A leucine at the end of a helix, just short of the C-terminus, offers a nonpolar foothold on the HTH LytTR-type domain-containing protein from an unclassified Lysinibacillus. The site around it includes acidic side chains and a strand with backbone available for pairing, and the binder here is a nanobody. Every structure and every effect on binding described below is predicted by computation, not measured.

Target sequence: MQVARMELGKVVVYMVDGDWFEIKETLQELENLLGEQFVRISKSAIVNIDSIKTVKASFNGTMELYLENGYEEVISRTYRKQFKERLGVK

Starting nanobody: QVQLQESGGGLVQAGGSLRLSCAASGSDFTLRRAGWYRQAPGKEREFVAGITRRGTARYADSVKGRFTISRDNAKNTVYLQMNSLKPEDTAVYYCAVRALVLVDAVSGTYNLENYWGQGTQVTVSS

Structure prediction before any mutation:
């Protein structure tokens, strides 16, 4: 799993090979089941830290994530501090 | 860039102990997960032990109870304490790390990159 997102009222899990599927769990339930390499980045997304290639700061107070398979994600302002601590960014 | 320097390998009799060290150096990096892998002659490289940035350790079944991985984040160093060594532990041991590297301070851009050491020989005689 590279990323899980809330889409149209359902949690969708995106796999490394490009496959995807819906699950019954909430993002909160999924976060509790996953290991420490997974981090909540917004109300609507969880990302696998091991899948991150590049992290780039944005002037609007968000952060942009570029994943190894070409997916792009945005860290909301509310989750920025938590994400930086988990990643080890100063 | 991050450079890894391994040390502590050598020849030891069965039942003995060795402590491997892997020191990371470079500028503007943070070590995240780190681990040890080994490769015996004629075999594929296999996982031995891993440790997260927060200190959670994992081990291959063949080494559980005998090996202990640890880290010192202030020194950017990862250790493998190997006790009760057996001839089947004979291998080249490789340090591997995943590091967060600052690549552009102006834009605040970081990359997550993987690094491998050159390996250190461990030989356990009967």
């Amino acid at each position: 799993m590279q990323v899980a997102r809330m889409e149209l009222g359902k949690v969708v899990v995106y796999m490394v090979d490009g496959d995807w599927f819906e699950i019954k769990e909430t993002l909160q339930e999924l976060e509790n089941l996953l290991g420490e390499q997974f981090v909540r980045i917004s109300k609507s997304a969880i990302v696998n830290i091991d899948s991150i290639k590049t992290v780039k700061a944005s002037f609007n107070g968000t952060m942009e994530l570029y994943l190894e398979n070409g997916y792009e994600e945005v860290i909301s302002r509310t989750y920025r501090k938590q994400f930086k601590e988990r990643l080890g960014v100063k | 860039q991050v450079q890894l320097q391994e040390s502590g390998g050598g020849l030891v009799q069965a039942g003995g102990s060795l402590r491997l060290s892997c020191a990371a150096s470079g500028s503007d990096f943070t070590l995240r997960r780190a681990g040890w892998y080994r490769q015996a002659p004629g075999k594929e490289r296999e996982f031995v032990a891993g440790i997260t940035r927060r200190g959670t350790a994992r081990y291959a079944d063949s080494v559980k109870g005998r090996f202990t991985i640890s880290r010192d984040n202030a020194k950017n160093t990862v250790y493998l304490q190997m006790n009760s060594l057996k001839p089947e532990d004979t291998a080249v041991y490789y340090c591997a790390v995943r590091a967060l590297v600052l690549v552009d301070a102006v834009s605040g851009t970081y990359n997550l990159e993987n690094y491998w050491g050159q390996g250190t020989q461990v030989t356990v005689s009967s």

Numbering runs sequentially along each chain, with no antibody scheme. Each candidate is built on and compared with the template, meaning the best design so far.

At the start, the nanobody's CDR1 sits against target L87 and G88, and CDR2 meets target E36. CDR3 runs along the target strand, with binder G108, Y110 and L112 making backbone hydrogen bonds to target A57, V55 and K53, respectively.

## Candidate 1: R32V

With R32V in CDR1, predicted affinity rises. The arginine hydrogen-bonds to the backbone of target R86 and L87, while valine keeps only the packing against L87. Elsewhere, binder R53 settles onto target G88, and binder R98 loses a salt bridge to target E68. A compact nonpolar group may suit the leucine better than a long charged one. This becomes the template.

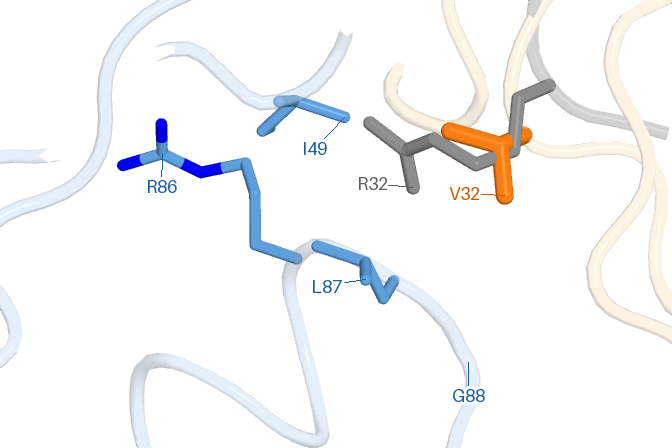
R32V beside target I49, R86, L87 and G88, with the old side chain gray, the new one orange and target residues blue. Each close-up shows one of several predicted models, with close polar atoms joined by dashes; the text follows the consensus of the predictions, so the two can differ.

## Candidate 2: L100A/A105P/S107E/E113Y

The CDR3 swaps L100A/A105P/S107E/E113Y leave predicted affinity about level. Alanine only grazes target V89, where leucine packs, E107 brushes the target strand, and positions 105 and 113 have no lasting contact before or after. New hydrogen bonds from binder T30 and Y110 to the target backbone may offset the lost packing. The template stays.

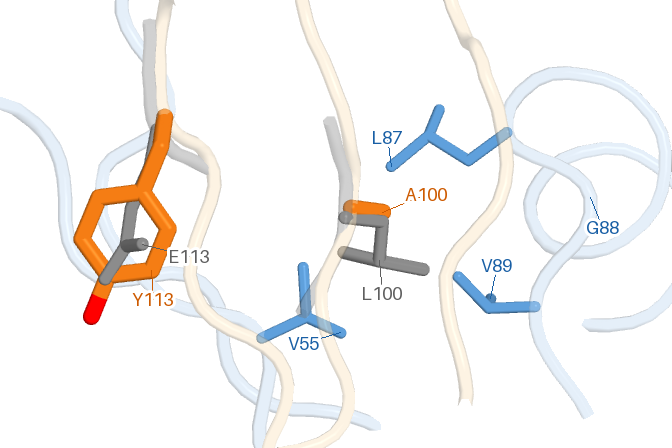
L100A and E113Y, shown with target V55, L87, G88 and V89.

## Candidate 3: S107E

S107E alone makes no real difference to predicted affinity. Serine scarcely reaches target A57, whereas glutamate forms a salt bridge with target K56. Surface ion pairs often gain little over the same charges in water, which may apply here. The swap is not kept.

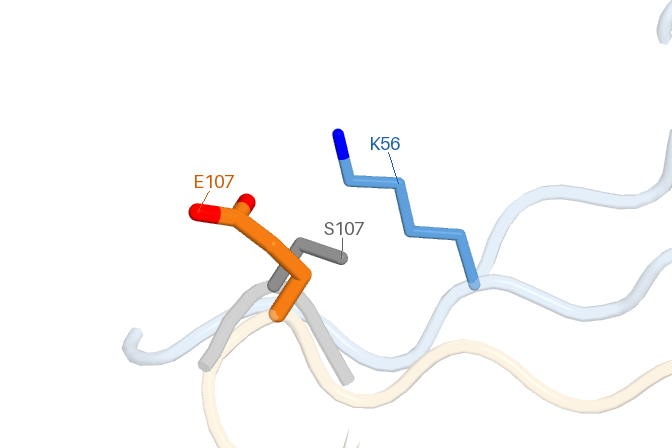
S107E next to target K56.

## Candidate 4: Y110W

Predicted affinity falls with Y110W in CDR3. Tryptophan retains the backbone bond to target V55 and the contact with target V89, and adds packing against V55. However, binder V32 comes off target L87, so in this template the bigger ring may fit at CDR1's expense. Tyrosine stays.

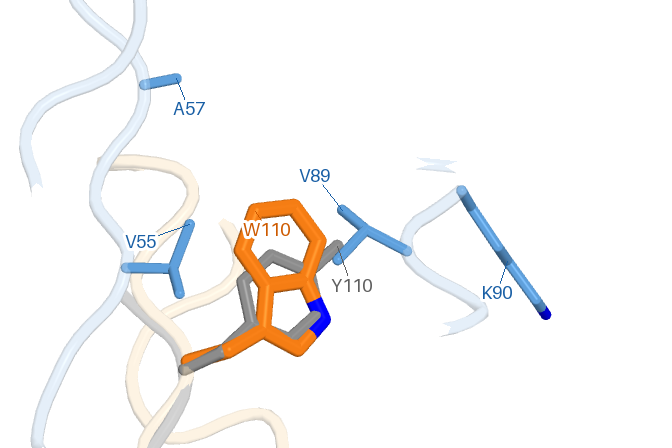
Y110W among target V55, A57, V89 and K90.

## Candidate 5: R53S

R53S in CDR2 holds predicted affinity roughly steady. The position trades packing against target G88 for a hydrogen bond to the backbone of target R86. Target V89 loses binder L100 and Y110 but picks up binder T30. The exchanges seem to cancel, and the template is unchanged.

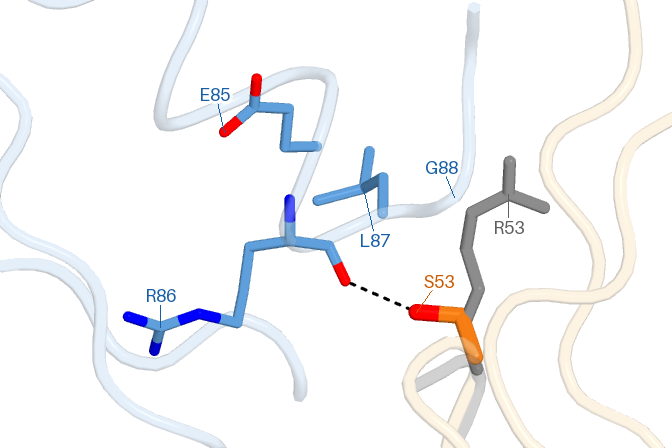
R53S alongside target E85, R86, L87 and G88.

## Candidate 6: R53H

Under R53H, predicted affinity falls. Histidine lies against both target L87 and G88, where arginine rests on G88 alone. The contacts don't explain the loss, and the swap is dropped.

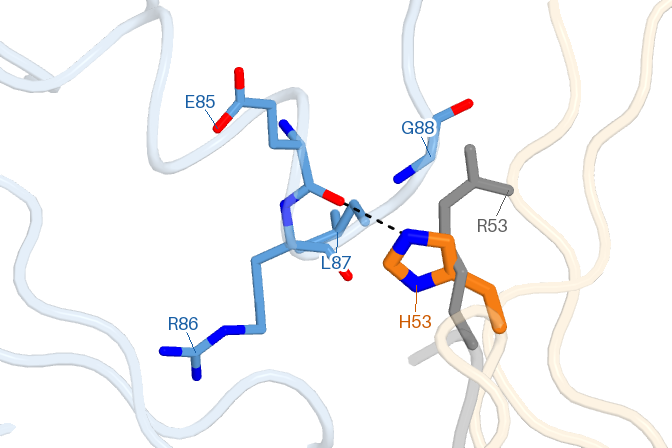
R53H with target residues E85 through G88.

## Candidate 7: V32P/T52S/R53Y/G108K

The combination V32P/T52S/R53Y/G108K makes predicted affinity fall. Proline still touches target L87, and serine preserves threonine's hydrogen bond and packing with target E36. Tyrosine covers target L87 and G88, while lysine adds packing against target A57.

Since the contacts survive, the cost may lie elsewhere, perhaps in proline constraining CDR1, but no single swap can be blamed. None is carried forward.

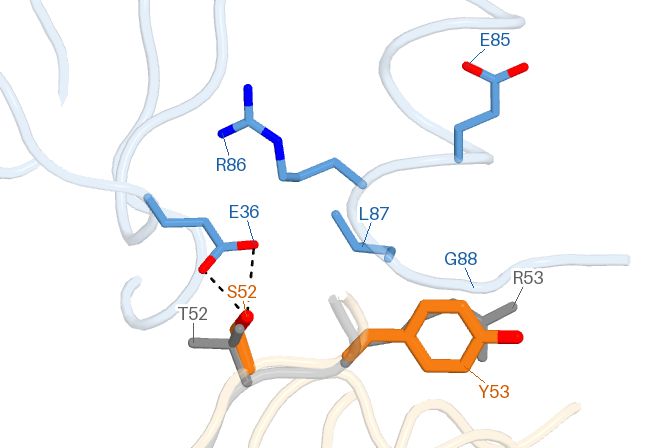
R53Y and T52S near target E36 and E85 through G88.

## Candidate 8: T52F/R53Y/G108M/T109I

Predicted affinity rises for T52F/R53Y/G108M/T109I. In CDR2, phenylalanine gives up the hydrogen bond to target E36 and lies across E36 and Q37, while tyrosine spans target L87 and G88. In CDR3, methionine keeps the backbone bond to target A57 and packs there too. Isoleucine, like threonine, only skims the strand. Binder V32 also gains target I49, and binder R54 packs against target R86.

Broader packing is a plausible cause, since even glutamate and glutamine have carbon stems a ring can rest on. The credit belongs to the four swaps together, and all enter the template.

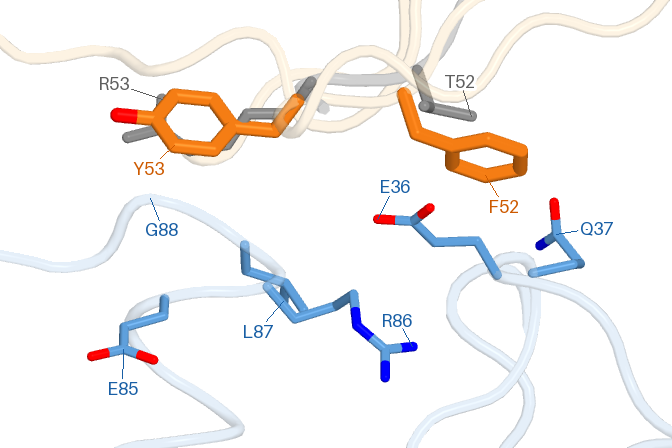
R53Y and T52F with target E36, Q37 and E85 through G88.

## Candidate 9: R98N

With R98N in CDR3, predicted affinity falls. In this template, arginine hydrogen-bonds to the backbone of target I49, D50 and I52, and meets D50 through both packing and a salt bridge. Asparagine, probably too short, makes no stable contact, and binder V32 loses target I49. Arginine stays.

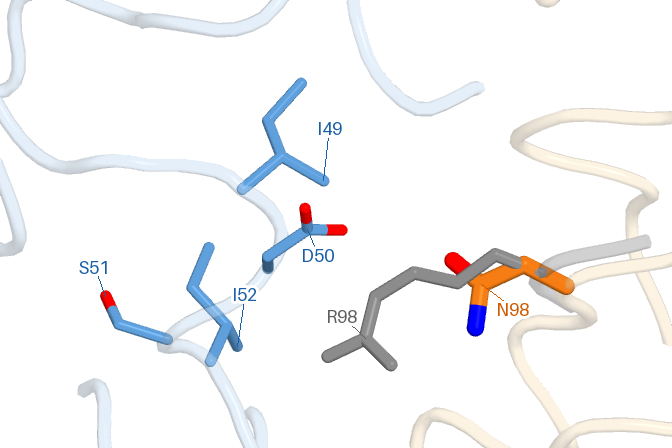
R98N opposite target I49, D50, S51 and I52.

## Candidate 10: R33P/F52Y/R98K/L100Y

Predicted affinity falls sharply with R33P/F52Y/R98K/L100Y. The nanobody cannot be placed reliably, so there are no new contacts to read. The swaps replace both arginines that pair with target D50 and enlarge the residues facing target E36 and V89. Any of these could contribute, and the set is discarded.

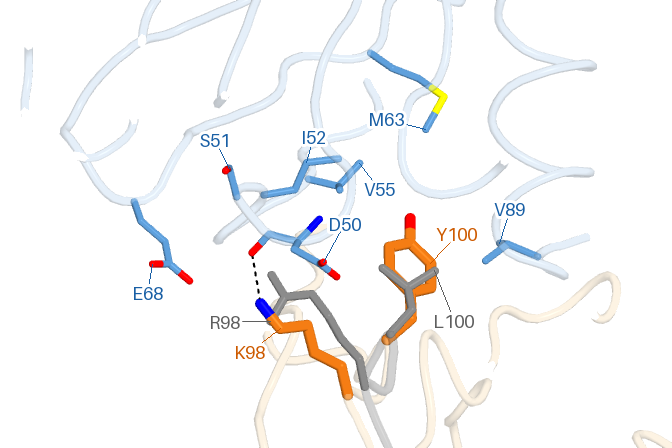
R98K and L100Y, drawn with target residues including D50, I52, V55 and V89.

## Candidate 11: V32W/F52A/R98M/L112M

V32W/F52A/R98M/L112M brings a fall in predicted affinity. Tryptophan reaches widely, adding target Q37 and R86 to valine's contacts and hydrogen-bonding to target D50. But A52 loses target Q37, M98 keeps only packing against target D50, and M112 loses target I52 while holding its backbone bond. Binder R33 and R54 shed contacts too. The scattered losses appear to outweigh the new contacts, so the template stands.

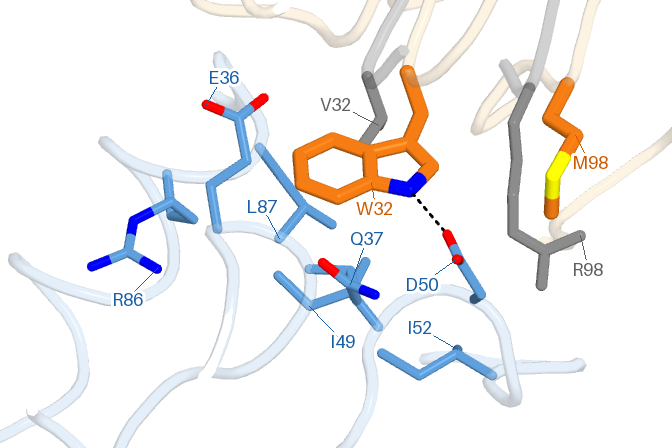
V32W and R98M amid target Q37, I49, D50, R86 and L87.

## Candidate 12: F52H

After F52H, predicted affinity falls. Histidine touches target E36 but misses Q37. Binder R54 also loses its salt bridge to target E36, and binder V32 leaves target I49. This single swap suggests that the larger, less polar ring seats the region better, and phenylalanine is retained.

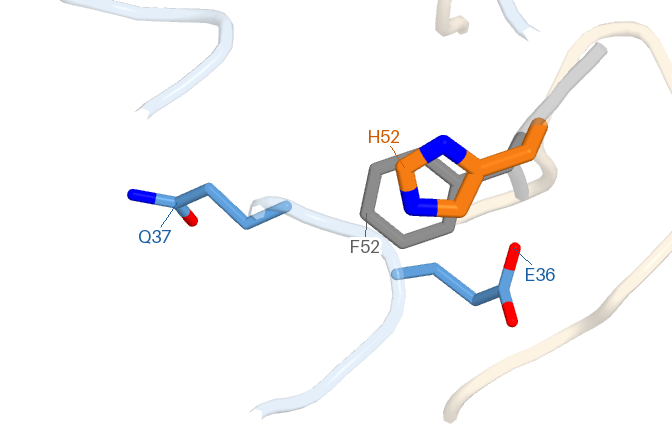
F52H beside target E36 and Q37.

## Candidate 13: R98M

Predicted affinity is essentially unchanged by R98M. Methionine gives up arginine's hydrogen bonds and salt bridge but packs against target I49 and D50. Binder V32 loses target I49, as it does with R98N, so that loss cannot explain their different outcomes. Reaching the surface seems to matter more here than charge. The template keeps arginine.

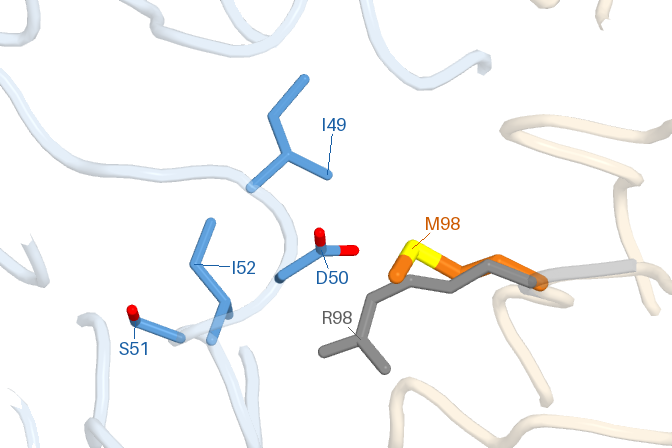
R98M facing target residues I49 through I52.

## Candidate 14: R54L

R54L in CDR2 leaves predicted affinity about where it is. Arginine forms a salt bridge with target E36 but also sits against the like-charged target R86. Leucine removes both the attraction and the repulsion and rests against target E85 and R86, apparently an even trade. It is not adopted.

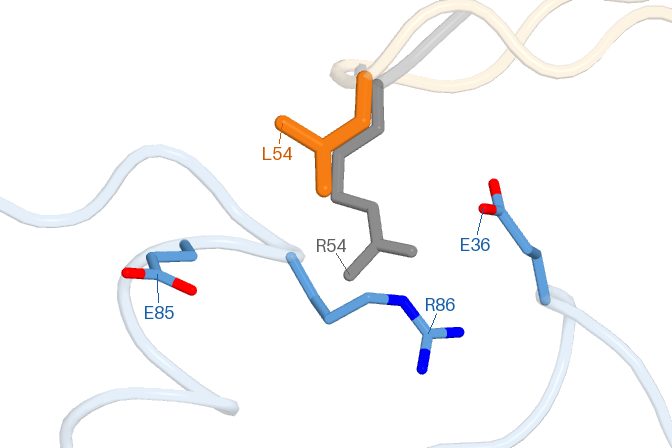
R54L with target E36, E85 and R86.

## Candidate 15: F52I/Y53W/I109S/L112Y

With F52I/Y53W/I109S/L112Y, predicted affinity falls steeply. No dependable arrangement of the complex emerges, leaving the cause open. The set alters both CDR2 rings and puts a bulky tyrosine where leucine fits against target I52, so crowding is one possibility. The template remains.

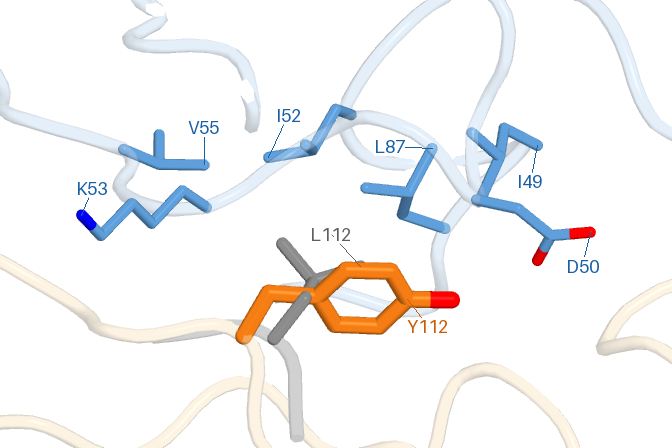
L112Y, shown with target residues including I52, K53 and V55.

## Candidate 16: Y110W

On the current template, Y110W makes predicted affinity rise. Tryptophan keeps tyrosine's backbone bond to target V55 and its packing against target V55 and V89, and extends to target A57. Unlike in candidate 4, binder V32 stays on target L87. The four swaps adopted in between may position the loops to accommodate the larger ring. This swap is kept.

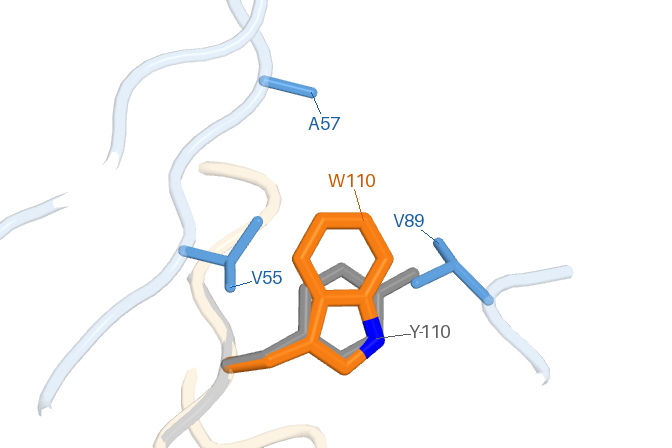
Y110W against target V55, A57 and V89.

## The resulting design

Candidate 16 is the best overall, carrying R32V/T52F/R53Y/G108M/T109I/Y110W. Its predicted affinity is far above the starting nanobody's, though confidence in the modelled interface is only moderate.

Final nanobody: QVQLQESGGGLVQAGGSLRLSCAASGSDFTLVRAGWYRQAPGKEREFVAGIFYRGTARYADSVKGRFTISRDNAKNTVYLQMNSLKPEDTAVYYCAVRALVLVDAVSMIWNLENYWGQGTQVTVSS

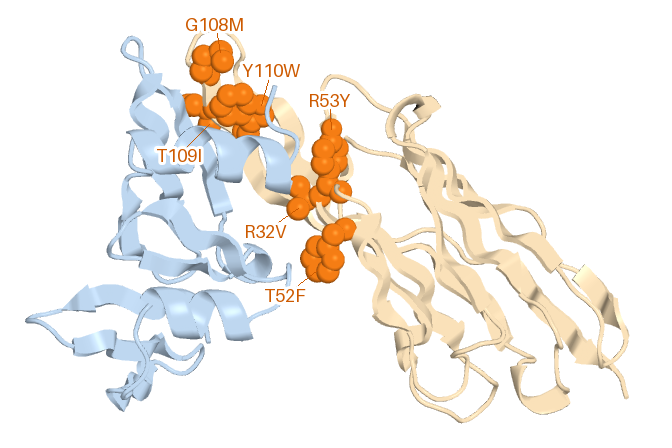
The whole final complex, with the target pale blue, the binder pale orange and side chains that differ from the start as orange spheres.

## What this target wants

The predictions favor a CDR3 whose positions 108, 110 and 112 pair with the target strand's backbone, supported by nonpolar packing from M108, W110 and L112. Tryptophan at 110 depends on its surroundings, helping only on the template that carries candidate 8's swaps.

On the other loops, they favor a compact valine at binder position 32 against target I49 and L87, and phenylalanine at 52 across target E36 and Q37. Binder Y53 covers target L87 and G88, though its own contribution is never isolated. Binder position 98 appears to need a side chain long enough to reach target I49 and D50, with arginine and methionine both serving.

Salt bridges from binder positions 54 and 107 bring no clear predicted advantage. The swaps to avoid are histidine at 52 or 53 and asparagine at 98. Changing several established contacts at once also deserves caution, as both of the largest predicted losses come that way.